A glutamate on one strand of the target, a sulfotransferase domain-containing protein from Penicillium, lay just ahead of a loop carrying a pair of methionines. Further loops and a partly hydrophobic helical patch completed the site, which faced a 71-residue minibinder of two helices. All structures and binding changes described here were predicted by computation, and none was observed experimentally.

Target sequence: MRYWRNDYPRIILKEVDFLRENFPNVPPAHVYIVLYRNFQDKEKPITEISQVFYTLDDANDLVMTIFKEHFLLWFMQSSEFENWVRGPGLPQVNPSYKHVVNWNLHPRDGTLLLQAREEMMPGVMDLLGSVEVLYHVIQGL

Starting binder sequence: SRRARLLRRLAELSQERADGMAGFRAQVAEVRANLSGGEAEARIAEILEDAFDWRRKNYRKLERVNRKLRQ

In silico complex, binder last:
Amino acid sequence: MRYWRNDYPRIILKEVDFLRENFPNVPPAHVYIVLYRNFQDKEKPITEISQVFYTLDDANDLVMTIFKEHFLLWFMQSSEFENWVRGPGLPQVNPSYKHVVNWNLHPRDGTLLLQAREEMMPGVMDLLGSVEVLYHVIQGL
Amino acid sequence: SRRARLLRRLAELSQERADGMAGFRAQVAEVRANLSGGEAEARIAEILEDAFDWRRKNYRKLERVNRKLRQ
């Protein structure tokens, strides 16, 4: 029994009970959370959950939408995507490209990660932001 | 066209960013060539603070152009 139940107004409890009876709570076992981070303006850093989806394709599509919208400069470095490097984490230094995208599709769940990096000083790549899908199992089901 | 002008402005700001960041990287390289230890680290920290501020201003210009391209 919910020990707090009698501490709430009856009208709220009745509305919640009505929803339970008429909209059975059978959620999916997992969700895909889109996380957007942008550190290009160090005075106004952004970390936010942009959306939560039941389907992988919708989540991966939003990652690509957000990344294109906020990291446009990384699309202007090479027409052949030579500055896009597979693998999470810090890449090896590439002296040909100062703006690098690290990307990965997680082998277990197919979730997309895009990271925008810029060479800050010789041999050091700075992470300026990322958009990624987080796979989350719903607990208590 | 308006879109063509915005894309040219974006390319100008991209080149401005490349030039400015290359300048800061060259300053760091000079410090490493001429100084060592704590003196080098202190000078590099000063250069990086300037680079962060400059890059932030460049980003704000880029973002204004990018918003116009989305409209």

Each candidate was made from, and compared with, the working design, meaning the best binder up to that point.

## Candidate 1: Arg17Phe and Arg25Tyr

On the binder's first helix, Arg17 formed a salt bridge with target Glu118 and touched Leu73, while Arg25 lay against target Lys98, Glu119 and Met121. Making both aromatic was predicted to be strongly deleterious, and no reliable binding pose emerged. Loss of the salt bridge was a plausible cause, although the substitutions were not separated.

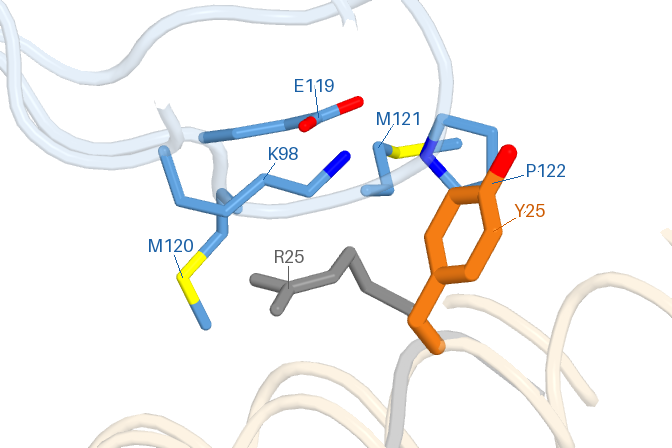
Arg25Tyr overlaid on the earlier pose near target Lys98 and Glu119 to Pro122, with the old side chain gray, the new one orange and target residues blue. Dashes in these pictures mark polar contacts in a single prediction; some don't hold up in repeat predictions, and the text doesn't count them.

## Candidate 2: Met21Arg, Arg25Phe, Arg56Ala and Asn66Gln

Binder Met21 rested on target Met120, and Arg25 sat near the like-charged target Lys98. On the second helix, Arg56 paired with target Glu43 and Asn66 hydrogen-bonded to the target's Glu69 backbone. The modelled interface improved, and this became the working design.

Arg21 gained a salt bridge to target Glu118, Phe25 covered the target loop from Glu119 to Pro122, and Gln66 bonded to the backbone of target His70 and Leu72. Ala56 made little contact, while binder Arg17 added a hydrogen bond to target Gln40. Moving positive charge from beside a lysine toward a glutamate may have helped, but no substitution could be credited alone.

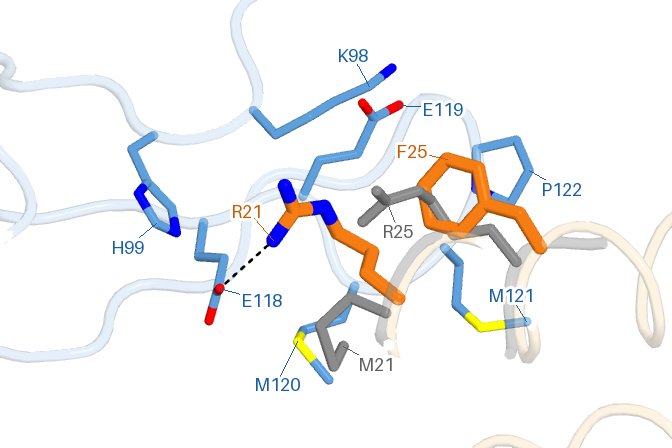
Arg25Phe and Met21Arg with target Lys98, His99 and Glu118 to Pro122.

## Candidate 3: Leu10Lys and Phe25Arg

Binder Leu10 nestled among target Leu72, Leu73 and Met76, and Phe25 lay on the methionine loop. With both made basic, the candidate was predicted to bind much worse. Arg25 paired with target Glu119, and Lys10 traded the hydrophobic contacts for a hydrogen bond to the target's Glu69 backbone. The new polar interactions probably could not repay the lost packing.

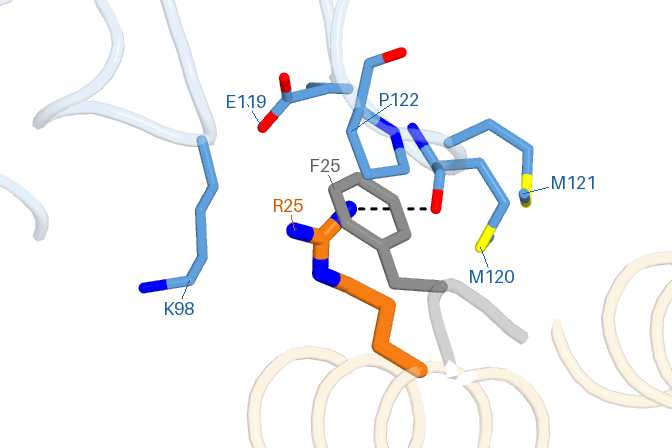
Phe25Arg with target Lys98 and Glu119 to Pro122.

## Candidate 4: Tyr59His

Binder Tyr59, on the second helix, hydrogen-bonded to target Asn38 and lay against Gln40 and Asp41. Histidine here was predicted to destabilize the complex. It touched only target Gln40, suggesting that the smaller ring lacked the reach to span this polar surface.

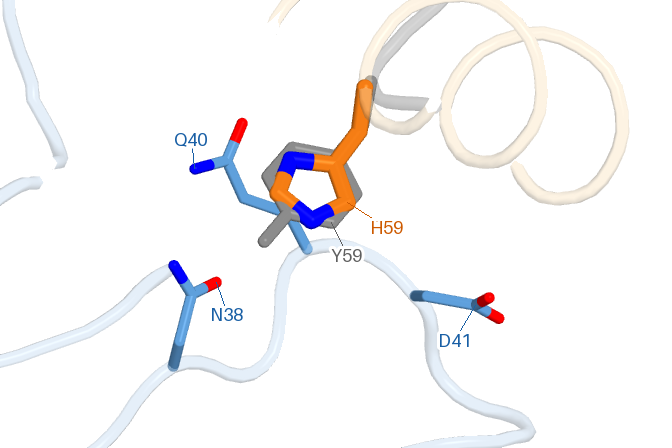
Tyr59His with target Asn38, Gln40 and Asp41.

## Candidate 5: Phe25Gln and Arg60His

Binder Phe25 covered the methionine loop, while Arg60 formed salt bridges with target Asp41 and Glu43. The pair of substitutions was predicted to be beneficial and entered the working design. Gln25 hydrogen-bonded to the backbone of target Met120 while still touching Met121 and Pro122, and His60 hydrogen-bonded to target Asp41. An amide may suit a loop with an available backbone, though either change could have supplied the gain.

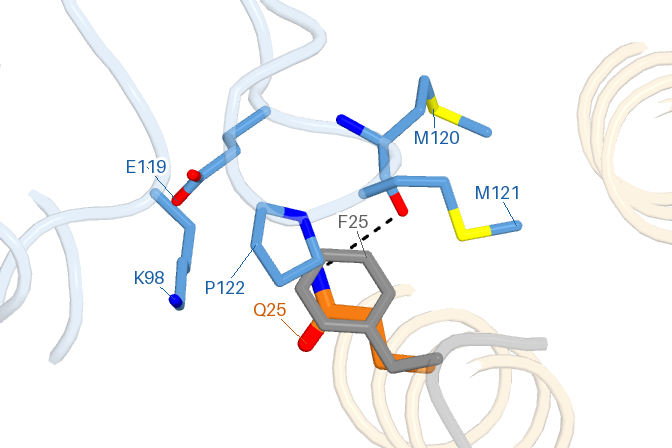
Phe25Gln with target Lys98 and Glu119 to Pro122.

## Candidate 6: Arg17Asn, Phe52Tyr, Tyr59Val and Glu63Leu

Binder Arg17 engaged target Gln40, Trp74 and Glu118, and Phe52 touched target Lys42, Met120 and Asp126. Tyr59 spanned target Asn38, Gln40 and Asp41, and Glu63 hydrogen-bonded to target His70. The modelled interface deteriorated severely, leaving no dependable pose. Shortening residues 17 and 59 together may have stripped the support around target Gln40.

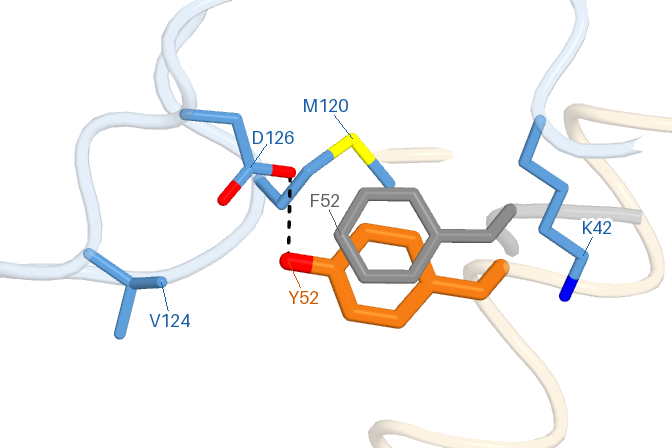
Phe52Tyr with target Lys42, Met120, Val124 and Asp126.

## Candidate 7: Leu48Asp

Leu48, on the binder's second helix, leaned on target Met121. Aspartate was predicted to stabilize the complex and was carried forward. It still touched target Met121, while at the far end binder Leu10 shifted from target Leu73 and Trp74 to Leu72 and Met76. The gain belonged to this substitution, but the contacts did not explain it.

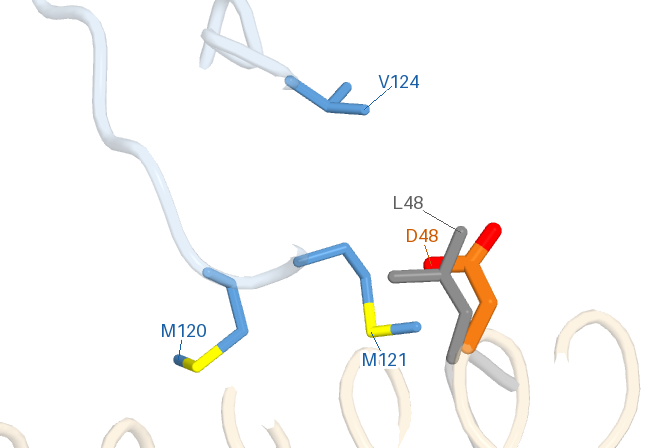
Leu48Asp with target Met120, Met121 and Val124.

## Candidate 8: Gln25Phe and Tyr59His

Binder Gln25 held the backbone of target Met120, and Tyr59 lay across target Asn38, Gln40 and Asp41. Replacing both was predicted to be roughly neutral, so the working design stood. Phe25 again covered the loop, His59 hydrogen-bonded to target Gln40, and binder Arg21 switched from target Glu118 to Glu119. The broader packing or the new hydrogen bond may have offset the cost seen earlier for His59.

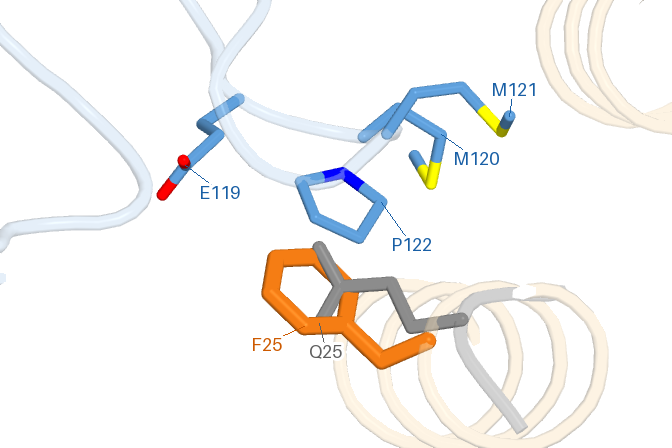
Gln25Phe with target Glu119, Met120, Met121 and Pro122.

## Candidate 9: Ile47Arg, Asp53Ser, Arg55Gln and Ala56Gly

Along the binder's second helix, Ile47 touched target Met121, Asp53 had no stable partner, Arg55 bridged target Glu118 and Asp126, and Ala56 met target Asp41. This candidate was predicted to bind far worse and had no credible pose. Neutralizing Arg55 was a likely contributor, and glycine may also have weakened the helix.

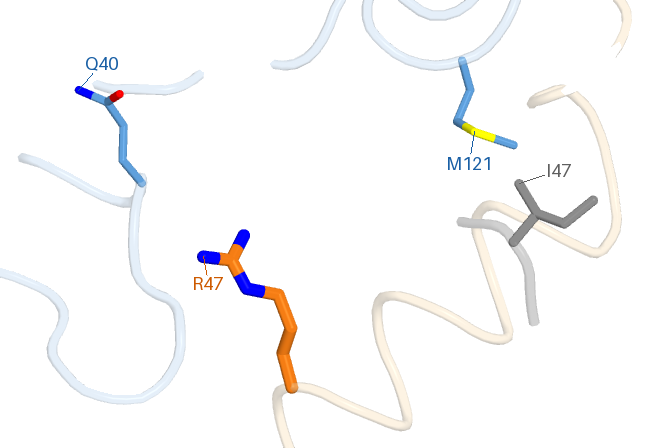
Ile47Arg overlaid on the earlier pose, with target Gln40 and Met121.

## Candidate 10: Arg17Ile and Glu49Tyr

Binder Arg17 linked target Gln40, Leu73 and Glu118, whereas Glu49 made no lasting contact. The substitutions were predicted to destabilize the complex greatly, and its arrangement became uncertain. Isoleucine can form neither a salt bridge nor a side-chain hydrogen bond, which made position 17 the likelier source.

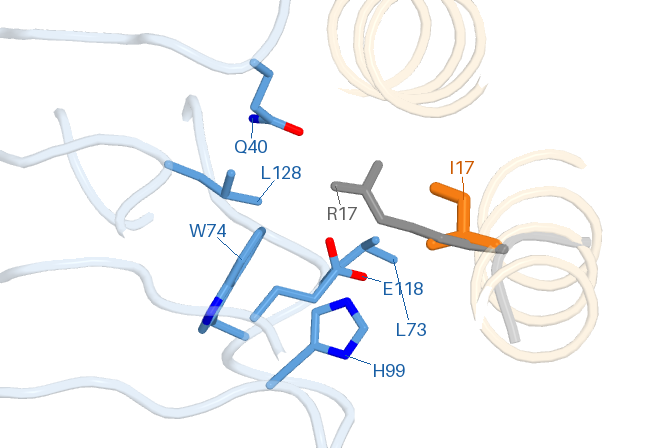
Arg17Ile overlaid on the earlier pose, with target Gln40, Leu73, Trp74 and Glu118.

## Candidate 11: Asp48Leu, Phe52Tyr, His60Arg and Gln66His

Binder Asp48, Phe52 and His60 met target Met121, Lys42 and Asp41, respectively, and Gln66 bonded to the backbone of target His70 and Leu72. The modelled interface deteriorated sharply. Leu48 kept its partner, Tyr52 moved to target Met120 and Asp126, Arg60 paired with target Asp41, and His66 bonded to the target's Glu69 backbone instead. Undoing Leu48Asp and losing the glutamine's hydrogen bonds could both have contributed.

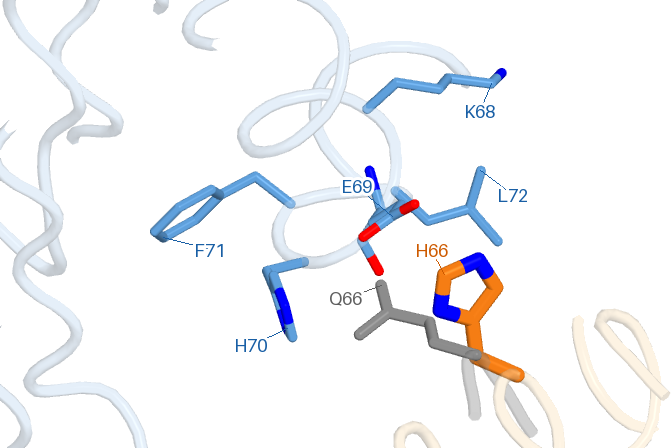
Gln66His with target Lys68 to Leu72.

## Candidate 12: Ala11Val, Phe52Val, Ala56Phe and Tyr59Gln

Binder Ala11 grazed target Met76, while Phe52, Ala56 and Tyr59 lined the target stretch from Asn38 to Lys42. The combination was predicted to be highly deleterious, with no trustworthy pose. Removing the rings at 52 and 59 while adding one between them may have spoiled the fit to that stretch.

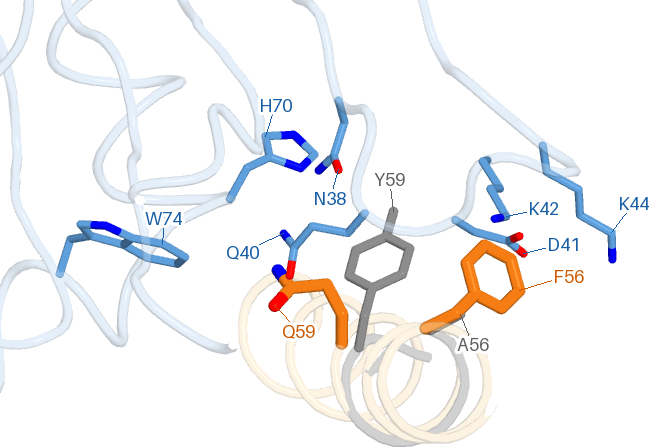
Tyr59Gln and Ala56Phe overlaid on the earlier pose, with target Asn38, Gln40, Asp41 and Lys42.

## Candidate 13: Arg70Tyr

Near the binder's C-terminus, Arg70 touched target Glu69 and hydrogen-bonded to its backbone. Tyrosine left predicted binding essentially unchanged and was not adopted. Its ring lay on target Lys68, Glu69 and Leu72, and binder Glu63 gained a hydrogen bond to target His70, apparently an even exchange.

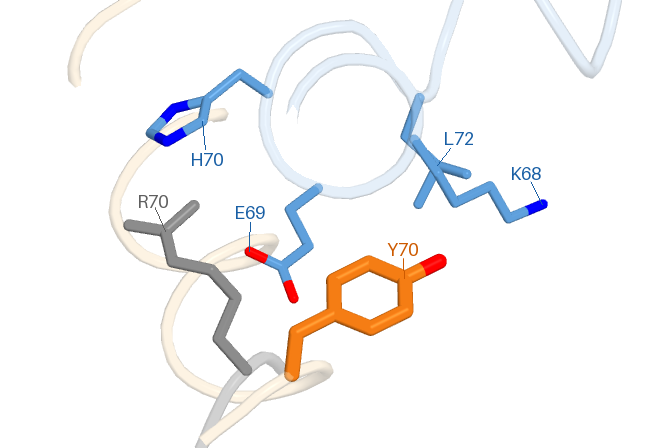
Arg70Tyr with target Lys68, Glu69, His70 and Leu72.

## Candidate 14: Ser14Val, Ile44Tyr, Glu49Gln and Ala56Arg

Binder Ser14 brushed target Leu73 and Met76, Ile44 brushed target Met121, Glu49 had no steady partner, and Ala56 touched target Asp41. The candidate was predicted to bind much worse. Val14 settled on target Leu73 and Met76, Tyr44 and Gln49 added nothing, and Arg56 met target Asp41 without a salt bridge. Binder Gln66 lost its hold on target His70, perhaps because added bulk shifted the helices, but the cause remained unclear.

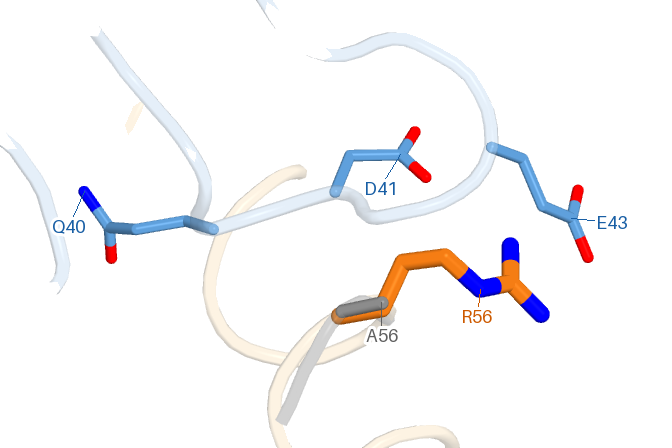
Ala56Arg with target Gln40, Asp41 and Glu43.

## Candidate 15: Trp54Ile

Trp54, on the binder's second helix, made only glancing contact with target Met120. Isoleucine was predicted to destabilize the complex substantially. It had no steady target contact, and binder Val28 and Ile47 lost their packing on target Pro122 and Met121, respectively. So large an effect suggested that the tryptophan braced the binder's own helices and positioned other residues.

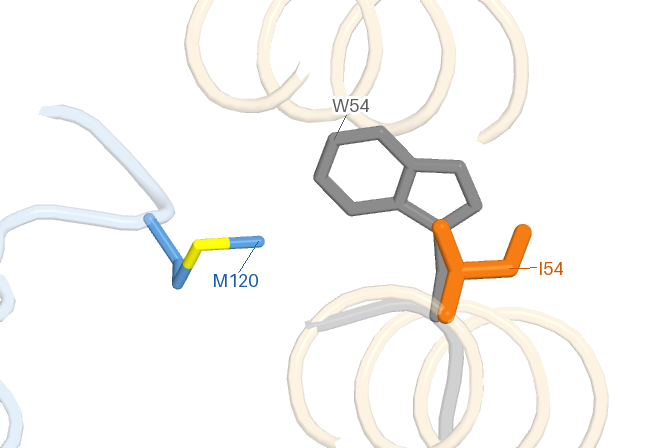
Trp54Ile with target Met120.

## Candidate 16: Arg32Val and Tyr59Met

Binder Arg32 scarcely reached target Pro122, whereas Tyr59 rested on target Asn38, Gln40 and Asp41. The modelled interface deteriorated greatly, and no convincing pose remained. Flexible methionine may be a poor replacement for a flat, polar ring, although Val32 could also have strained its helix.

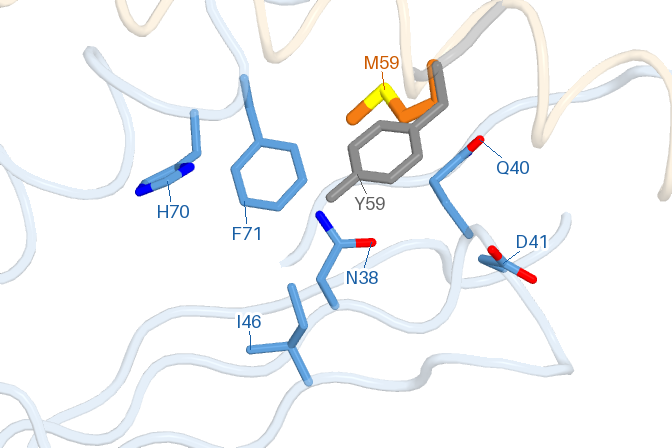
Tyr59Met with target Asn38, Gln40 and Asp41.

## Candidate 17: Arg21His, Arg55His, Gln66Val and Arg70Leu

Binder Arg21 and Arg55 both paired with target Glu118, the latter also with Asp126. Gln66 and Arg70 hydrogen-bonded to the target backbone between Glu69 and Leu72. The set was predicted to be severely deleterious, and the binder could not be placed reliably. Shorter, largely uncharged side chains probably weakened both regions at once.

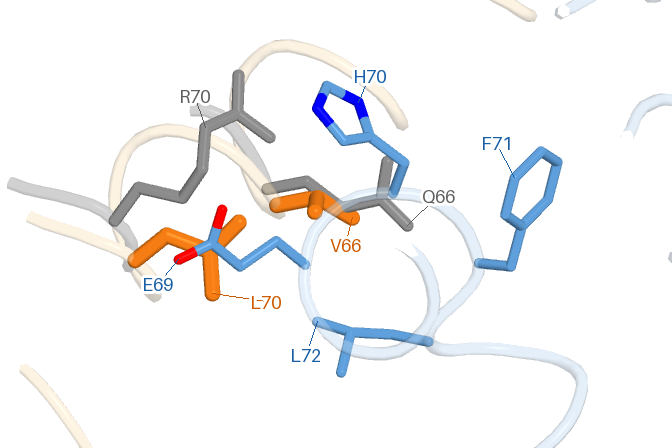
Gln66Val and Arg70Leu overlaid on the earlier pose, with target Glu69 to Leu72.

## The resulting design

Candidate 7 was the best overall, with a confidently modelled interface, and was predicted to bind far better than the starting design. It carried Met21Arg, Arg25Gln, Leu48Asp, Arg56Ala, Arg60His and Asn66Gln.

Final binder sequence: SRRARLLRRLAELSQERADGRAGFQAQVAEVRANLSGGEAEARIAEIDEDAFDWRAKNYHKLERVQRKLRQ

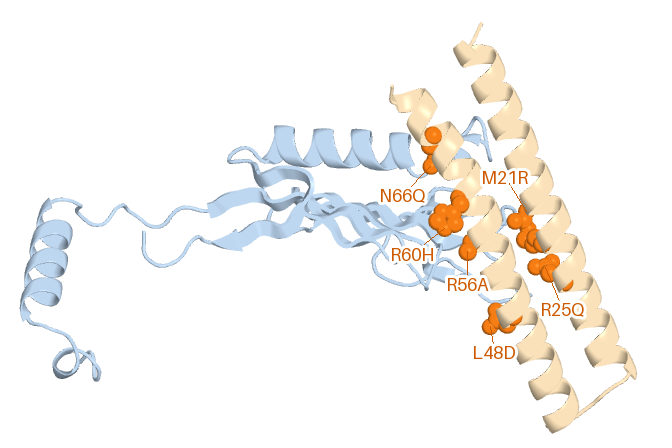
The final complex, with the target pale blue, the binder pale orange and side chains that differ from the start as orange spheres.

## What the predictions favored

The predictions favored arginines at binder positions 17, 21 and 55, gathered around target Glu118, with Arg55 also reaching target Asp126. Every candidate that replaced Arg17 or Arg55 lost its pose, though each also carried other substitutions.

Around this charged centre, they favored binder Leu10 and Leu62 on the target's hydrophobic patch, and Val28 and Ile47 against the methionine loop. Glutamines at binder positions 25 and 66 supplied backbone hydrogen bonds, with phenylalanine a plausible alternative at 25. Facing target Asn38 to Lys42, the preferred binder residues were Phe52, a small Ala56, Tyr59 and His60. Single substitutions supported aspartate over leucine at 48, tyrosine over histidine at 59 and tryptophan over isoleucine at 54, while position 70 accepted arginine or tyrosine.

The predictions argued against removing the central positive charges, placing a charge on the hydrophobic patch, shrinking binder Tyr59, or treating Trp54 as dispensable because it made so little contact with the target.